# Tuning a minibinder against a Marinomonas antitoxin protein

The starting design, an 86-residue minibinder, laid a β-sheet against helices and loops of an antitoxin Xre/MbcA/ParS-like toxin-binding domain-containing protein from Marinomonas. All structures and outcomes here reflect how a prediction model saw the interface, and none came from an experiment.

Target sequence: MMAKTIEVQSKLELINDLFPGFDIMSPSDYSAIIRSGITGEKLKAITRLTGEKDLIARAIGVSSSQLYRCYHVKRLPSHVTVNLVGMLQVFVHVMNIYDSVNLAKEWINSQIPALGGQVPKNILHTTEGREIISQILRKLESGDYS

Starting binder: MELEFDNIVRYEDEEGGEIFYEVERGSLDRYATVTVRENGDGTAIFIILTDEEKDKLSFYEFIVNVKNEEELKEAIIELVEELLSQ

Backbone model:
């Protein structure tokens, strides 16, 4: 339970390094993380770390072909920051459950029975979708699936 | 609405082939990020307006014909000022 694979631990560290001095999964740090905002350079790093270009573009409200121009914006709007941090929190949560970056990405991109056959990727861009996904992840974490 | 420009900075991106200019409106929650791509049909100017008050990104594209960097910068400033005045 305390140990993670080197691959997952490295990815978690890289993600958290985007917010120096804070823990992205800590409720007490959340407000400060949102206030710090996300620069275009952080957006580029998030896109590379997740490997989920289409998902990231959708969270911002732009097409995938326009995403790279956003890498040069000084600071993204606050609701975009909330969406991106929320998506990162989900990504971290899934990686912690499966202890595999690849399995976490497969889960996000697959039809999930607990989600009524929906694909998490298609609802992760909304607060409501992330709340539903978080409830499912908490059940997975507690072992409520048999 | 009074516009202030803090910077016009030229730099190249990792993707290559495009030149990026930052055009800012000082101290306000609205500012422009400008990408320039030159091709055989003219110079494409892409403008992203960030409006933090409305939580919004807006995208604009213009094709211009300019002879040099000074004319390009003038075109960028004129376009950004027009968009920000809305």
């Amino acid at each position: 339970m305390m140990a993670k694979t080197i691959e997952v631990q490295s990815k978690l560290e890289l993600i958290n390094d985007l917010f120096p001095g804070f823990d992205i999964m800590s409720p007490s740090d959340y407000s400060a993380i949102i206030r710090s905002g996300i620069t275009g350079e952080k957006l580029k790093a998030i896109t590379r770390l997740t490997g989920e270009k289409d998902l990231i573009a959708r969270a911002i409200g732009v097409s995938s072909s326009q995403l790279y121009r956003c890498y040069h914006v000084k600071r993204l709007p606050s609701h975009v920051t909330v969406n991106l941090v929320g998506m990162l929190q989900v990504f971290v949560h899934v990686m912690n459950i499966y202890d595999s970056v690849n399995l976490a990405k497969e889960w996000i991109n697959s039809q999930i029975p607990a989600l009524g056959g929906q694909v998490p990727k298609n609802i992760l861009h909304t607060t409501e979708g992330r709340e539903i996904i978080s409830q499912i992840l908490r059940k997975l974490e507690s072992g409520d699936y048999s | 609405m009074e516009l202030e420009f803090d910077n016009i900075v030229r730099y190249e991106d990792e993707e290559g082939g495009e030149i990026f200019y930052e055009v800012e409106r000082g101290s306000l929650d609205r500012y422009a990020t400008v990408t320039v791509r030159e091709n055989g049909d003219g110079t494409a100017i892409f403008i992203i307006l960030t409006d933090e008050e409305k939580d919004k990104l807006s995208f604009y594209e213009f094709i211009v014909n300019v002879k040099n960097e000074e004319e390009l910068k003038e075109a960028i400033i004129e376009l950004v000022e027009e968009l920000l005045s809305q």

The binder's central strands covered the target's Arg69, Cys70, His72 and Val73. Strand 5 reached the target's Pro77, Ser78 and His79, while acidic loop residues paired with its Lys44, Arg69 and Lys74. Each mutant was built on the incumbent, the best design so far, and compared with it. Mutated positions are always the binder's, and the residues they touch are the target's.

## Mutant 1

This mutant had asparagine in place of Asp13, valine in place of Thr33 and tyrosine in place of Asp55. Asp13 and Thr33 had touched His72, and Asp55 had hydrogen-bonded to Ser78 and His79. Computed binding went down, and no reliable pose emerged. Tyrosine may have been too bulky for that polar site.

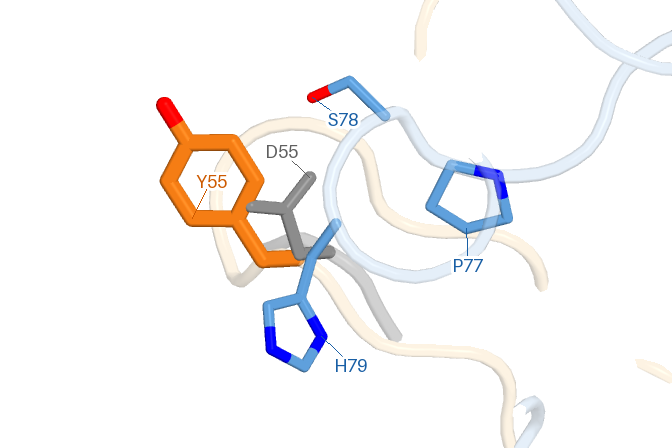
Tyrosine in place of Asp55 near Pro77, Ser78 and His79, with the old side chain gray, the new one orange and target residues blue. Each close-up shows one of several predicted models, with close polar atoms joined by dashes; the discussion ignores those that don't recur across predictions.

## Mutant 2

Next came tyrosine in place of Asn7, isoleucine in place of Glu24 and serine in place of Thr33. Asn7 had no steady partner, Glu24 paired with Lys74, and Thr33 lay against His72 and Val73. It was a poorer predicted binder, with uncertain placement. Removing a charge and a packing methyl group could both have mattered.

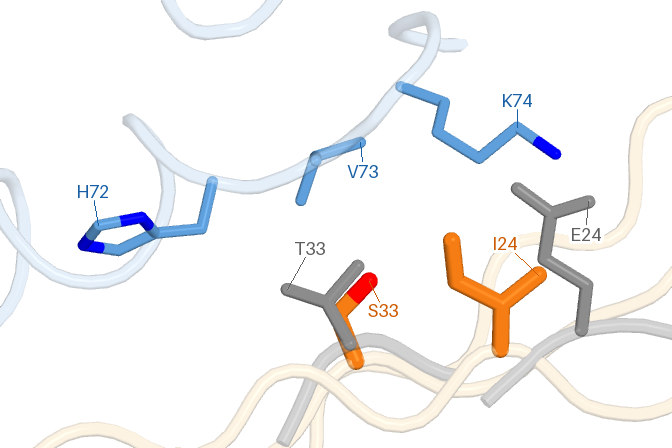
Serine at 33 and isoleucine at 24, beside His72, Val73 and Lys74.

## Mutant 3

The mutations were aspartate in place of Glu22, valine in place of Phe46 and lysine in place of Glu52. Phe46 had rested on Arg69, while the glutamates grazed the His72–Arg75 loop. The mutant was inferior by the score and could not be placed reliably. Lysine near Arg75 may have added repulsion.

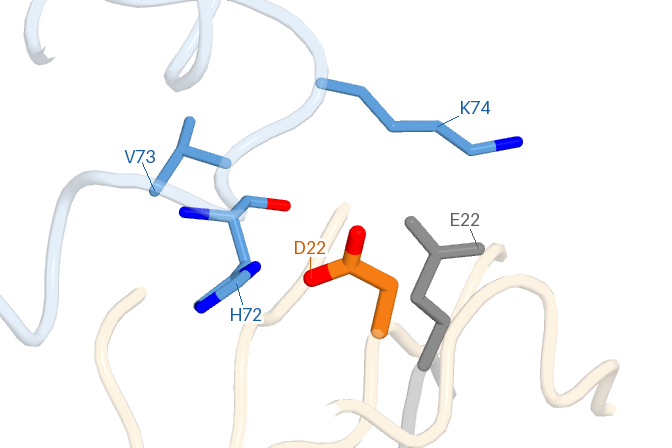
Aspartate at 22, near His72, Val73 and Lys74.

## Mutant 4

Leucine went in place of both Glu15, which lay against Tyr68, and Phe46, the neighbor of Arg69. Computed binding fell, leaving the pose unclear. Aromatic rings can stack against arginine's flat charged group, which leucine cannot reproduce.

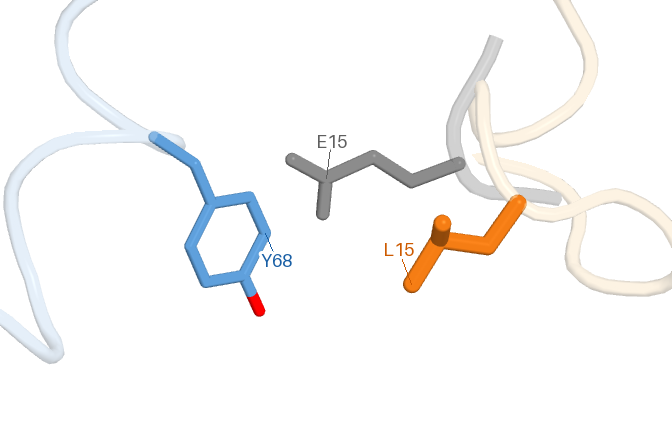
Leucine at 15, with Tyr68.

## Mutant 5

This one carried histidine in place of Tyr11, leucine in place of Arg37 and isoleucine in place of Asp55. These had respectively touched His72, sat near the like-charged Arg69 and bonded to Ser78. It was a poorer predicted binder without a dependable pose. Any relief from repulsion was perhaps outweighed by losing Asp55's hydrogen bonds.

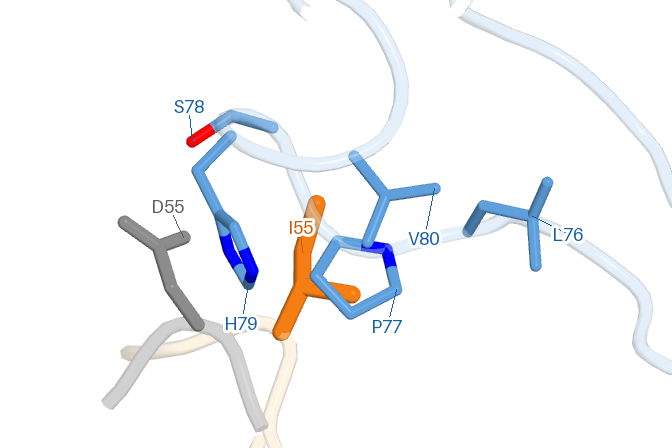
Isoleucine at 55, by Pro77, Ser78 and His79.

## Mutant 6

Here glutamine stood in place of Glu14, tryptophan in place of Ile48 and tyrosine in place of Thr50. Glu14 had paired with Lys44, Ile48 had nestled among Arg69, Cys70 and Val73, and Thr50 had touched Pro77. By the score it was inferior, and its docking was unresolved. The large rings may have crowded the center.

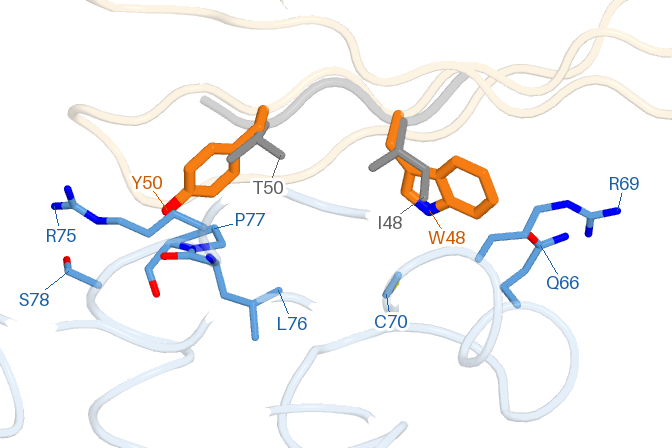
Tryptophan at 48 and tyrosine at 50, near Arg69, Cys70 and Pro77.

## Mutant 7

The changes were tyrosine in place of Glu15, valine in place of Glu22 and glutamine in place of Asp55. The originals had met Tyr68, the fringe of His72 and Lys74, and Ser78 with His79, respectively. Computed binding went up, making this the incumbent.

Tyr15 lay against Tyr68, Gln55 bonded to Ser78 and His79, and Val22 had no steady partner. The binder's Ile19 and Tyr21 picked up contacts, while its Glu18 released Tyr68 and Arg69. Aromatic packing plausibly helped, though no mutation was tested alone.

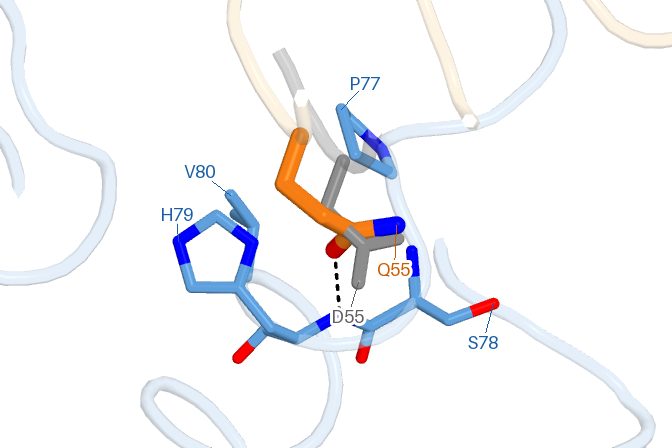
Glutamine at 55, alongside Pro77, Ser78 and His79.

## Mutant 8

Glycine was put in place of Tyr31, which bonded to the backbone of Lys74 and Arg75, and phenylalanine in place of Ile48, over Cys70 and Val73. The result was a far poorer predicted binder with no trustworthy pose. Glycine removes the side chain and tends to destabilize strands, and the new ring may have fitted badly.

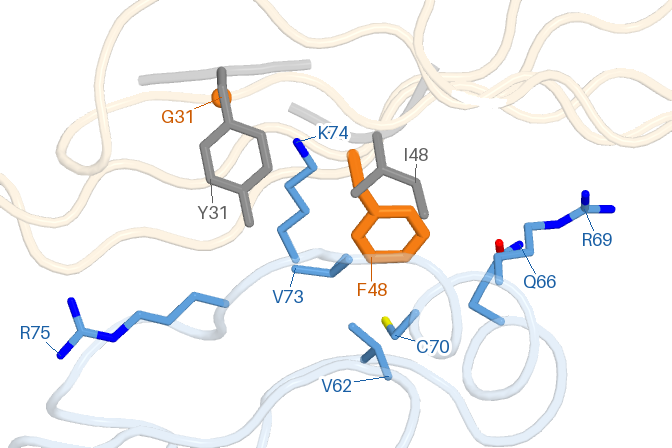
Phenylalanine at 48 and glycine at 31, facing Cys70, Val73 and Lys74.

## Mutant 9

Glycine in place of Tyr31, by Lys74, came with tyrosine in place of both Asp6 and Phe46. Asp6 had formed a salt bridge with Lys74, and Phe46 had covered Arg69. Computed binding dropped sharply, and placement was doubtful. Stripping partners from Lys74 was one possible cause.

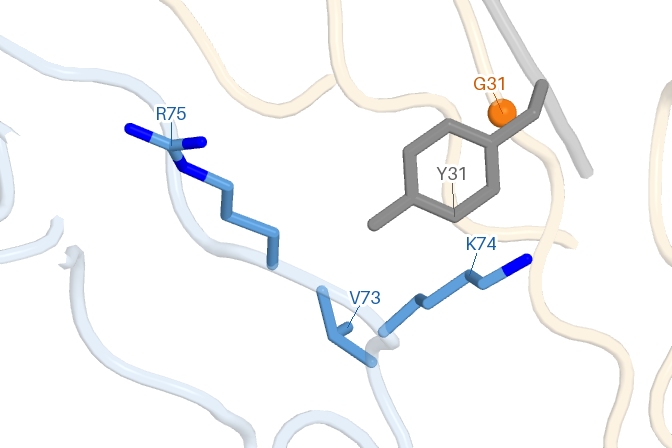
Glycine at 31, opposite Val73, Lys74 and Arg75.

## Mutant 10

Tryptophan was tried in place of both Tyr31, against Lys74, and Phe59, against Val62, Gln66 and Cys70. This was much inferior by the score, with no settled pose. Either site may have lacked room for a double ring.

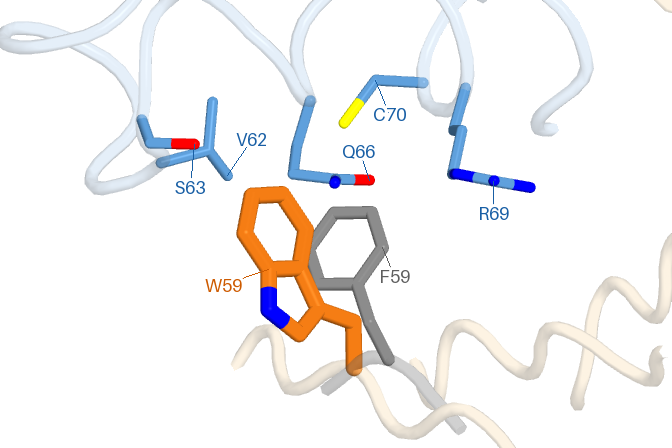
Tryptophan at 59, near Val62, Gln66 and Cys70.

## Mutant 11

This mutant had glutamine in place of Tyr31, beside Lys74, and methionine in place of Leu57, on Pro77. It was a better predicted binder and became the incumbent.

Met57 reached Leu76 as well as Pro77, whereas Gln31 only brushed Lys74, and the binder's Phe59 lost Gln66. Flexible methionine may have filled the hydrophobic patch better. Tyrosine at 31 was evidently dispensable in this pairing.

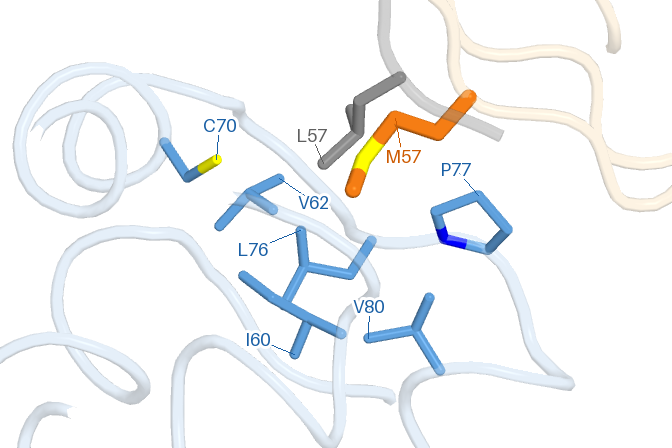
Methionine at 57, with Val62, Leu76 and Pro77.

## Mutant 12

Arginine went in place of both Glu14 and Glu61, tryptophan in place of Phe46 and isoleucine in place of Met57. Glu14 by then had no steady partner, Glu61 and Phe46 engaged Arg69, and Met57 covered Leu76 and Pro77. Computed binding fell steeply, without a credible pose. Turning the Arg69 salt bridge into repulsion probably contributed.

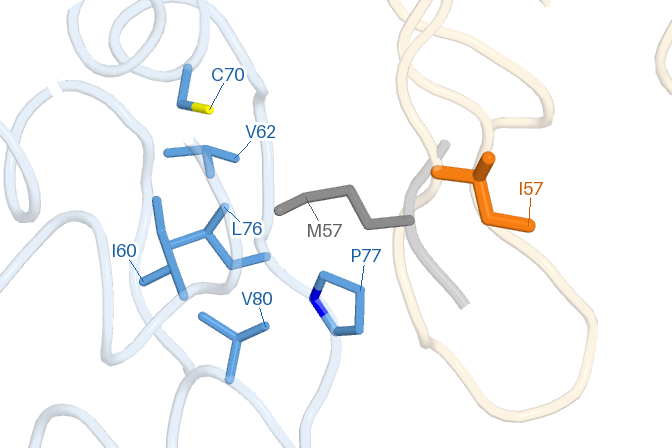
Isoleucine at 57, near Val62, Leu76 and Pro77.

## Mutant 13

The mutations were aspartate in place of both Asn7 and Gln55, and glutamate in place of both Asp13 and Gly26. Gln55 had bonded to Ser78 and His79, while the others had faint contacts or none. The mutant was far superior by the score and took over as incumbent.

The restored Asp55 bonded to Ser78's side chain and backbone and rested on Pro77, while the other new residues made little or no contact. Elsewhere, the binder's Phe20 gained Arg69 and its Gln31 bonded to the backbone of His72 and Lys74, though Asp6 lost its salt bridge. Extra negative charge may have suited this basic surface.

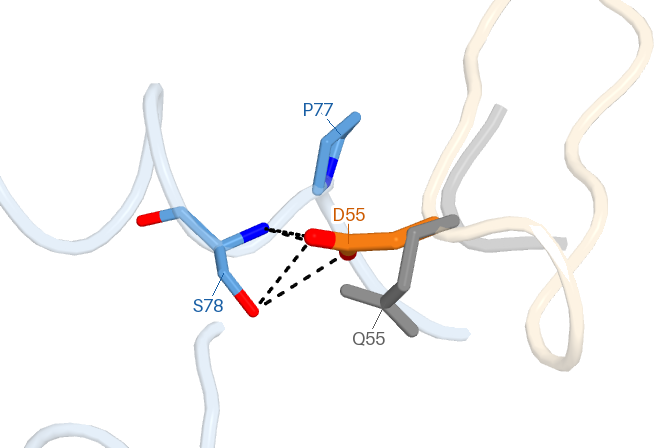
Aspartate at 55, beside Pro77 and Ser78.

## Mutant 14

Next were threonine in place of Glu18, glutamate in place of Asp55, and isoleucine in place of both Phe20 and Met57. Glu18 had regained Tyr68 and Arg69, and Phe20 spanned those and His72. Asp55 held Ser78, and Met57 covered Leu76 and Pro77. Computed binding went down heavily.

The pose shifted. Thr18 had no steady partner, Ile20 kept only His72, Glu55 merely leaned on His79, and Ile57 traded Leu76 for Val62. Losing several anchors together likely explained the drop.

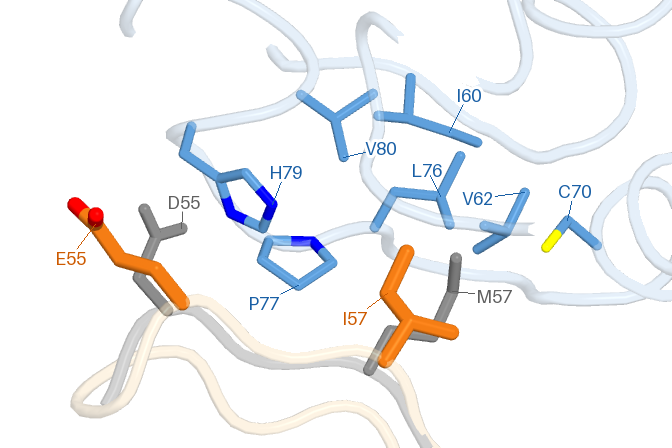
Isoleucine at 57 and glutamate at 55, near Leu76, Pro77 and His79.

## Mutant 15

This design combined glutamine in place of Glu18, methionine in place of Leu28 and tryptophan in place of Ile48. Glu18 had paired with Arg69, Leu28 had no steady contact, and Ile48 sat over Cys70 and Val73. It was a much poorer predicted binder, with its position undetermined. Lost charge and central crowding were both plausible causes.

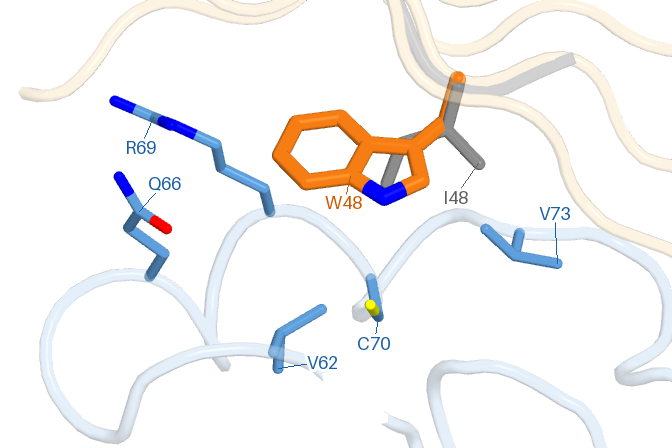
Tryptophan at 48, among Arg69, Cys70 and Val73.

## Mutant 16

Threonine went in place of Tyr11, on His72, and histidine in place of Phe46, on Arg69. The score rated it inferior. Both contacts survived, and His46 even added a hydrogen bond to Arg69, so the contacts did not explain the decline.

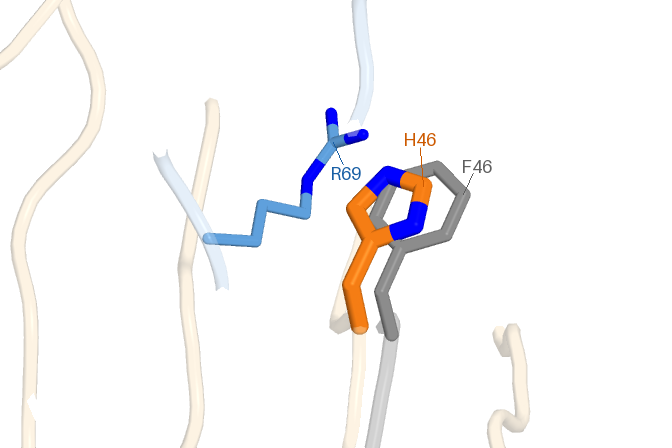
Histidine at 46, with Arg69.

## Mutant 17

The mutant had isoleucine in place of Gln31, asparagine in place of Asp55 and aspartate in place of Lys56. Gln31 had bonded to the backbone of His72 and Lys74, Asp55 had held Ser78, and Lys56 had skimmed Pro77. Computed binding dropped a long way, and no convincing pose remained. Isoleucine's inability to form side-chain hydrogen bonds may have contributed.

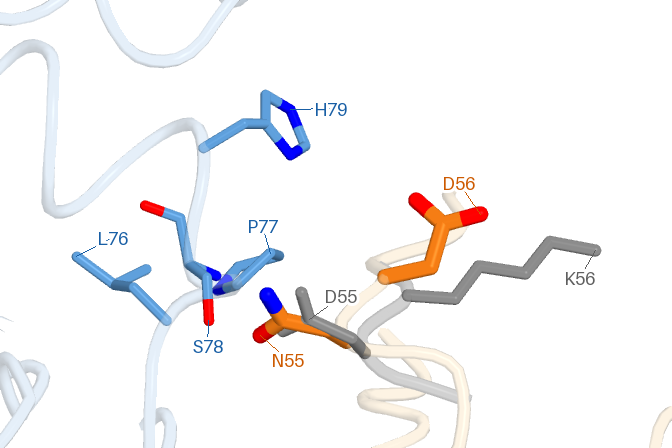
Asparagine at 55 and aspartate at 56, near Pro77, Ser78 and His79.

## Mutant 18

Glutamine stood in place of Glu13 and arginine in place of Lys56, which had only grazed His72 and Pro77 respectively. This was a poorer predicted binder. Gln13 had no steady partner, Arg56 stayed peripheral, and the binder's Gln31 lost its bond to His72. Less negative charge near Lys44 might have mattered.

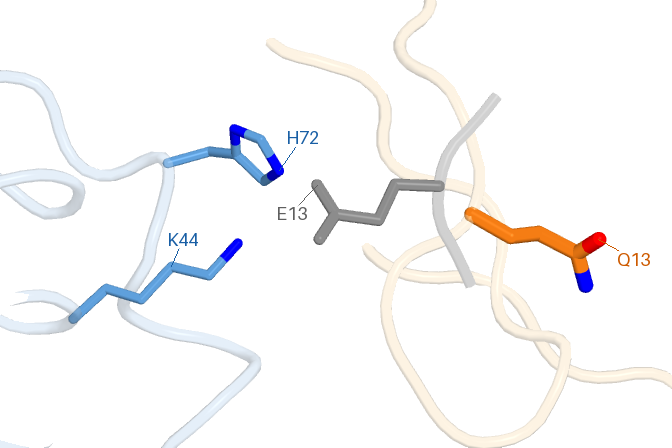
Glutamine at 13, with Lys44 and His72.

## Mutant 19

Aspartate went in place of Gly16, at the edge of Tyr68, and threonine in place of Lys56, at the edge of Pro77. Computed binding rose, and the mutant became the incumbent. Asp16 now rested against Tyr68, while Thr56 remained marginal. The added contact and more negative net charge could each have helped.

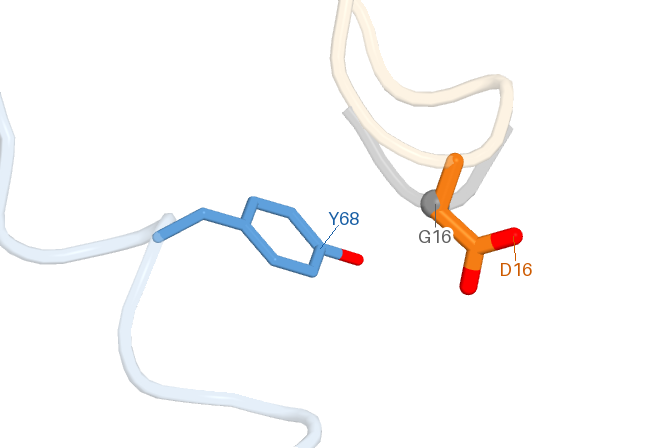
Aspartate at 16, beside Tyr68.

## What the predictions favor

The best design was mutant 19, carrying the changes from mutants 7, 11 and 13, with position 55 back at aspartate. It was a far better predicted binder than the start, with a confidently modelled interface.

Final binder: MELEFDDIVRYEEEYDGEIFYVVERESLDRQATVTVRENGDGTAIFIILTDEEKDTMSFYEFIVNVKNEEELKEAIIELVEELLSQ

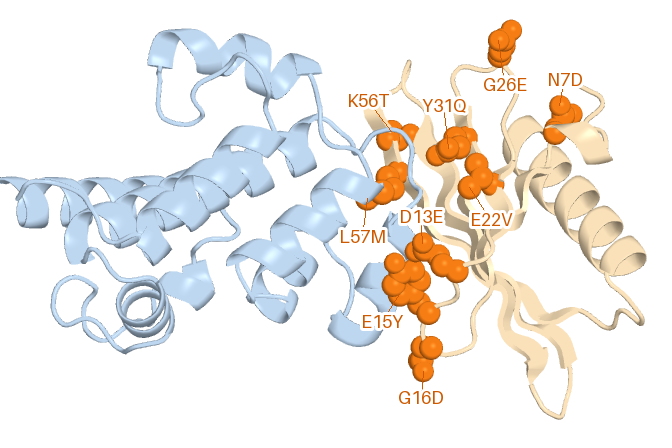
The whole final complex, with the target pale blue, the binder pale orange and side chains that differ from the start as orange spheres.

Mutations always came in groups, so individual preferences remain inferences. Around the target's Tyr68, Arg69 and His72, the predictions favored binder aromatics at 11, 15, 20 and 46. They also favored acids, with Glu13 by the target's Lys44, Asp16 by its Tyr68 and Glu18 by its Arg69.

Over the target's Cys70 and Val73, they favored compact isoleucine at 48, with flexible methionine at 57 covering Leu76 and Pro77. Glutamine at 31 suited the exposed backbone at the target's Lys74, and aspartate at 55 suited its Ser78.

The predictions argued against aromatic rings at 48, glycine at 31, hydrophobic residues at 55, replacing Phe46 and adding positive charge near this basic face.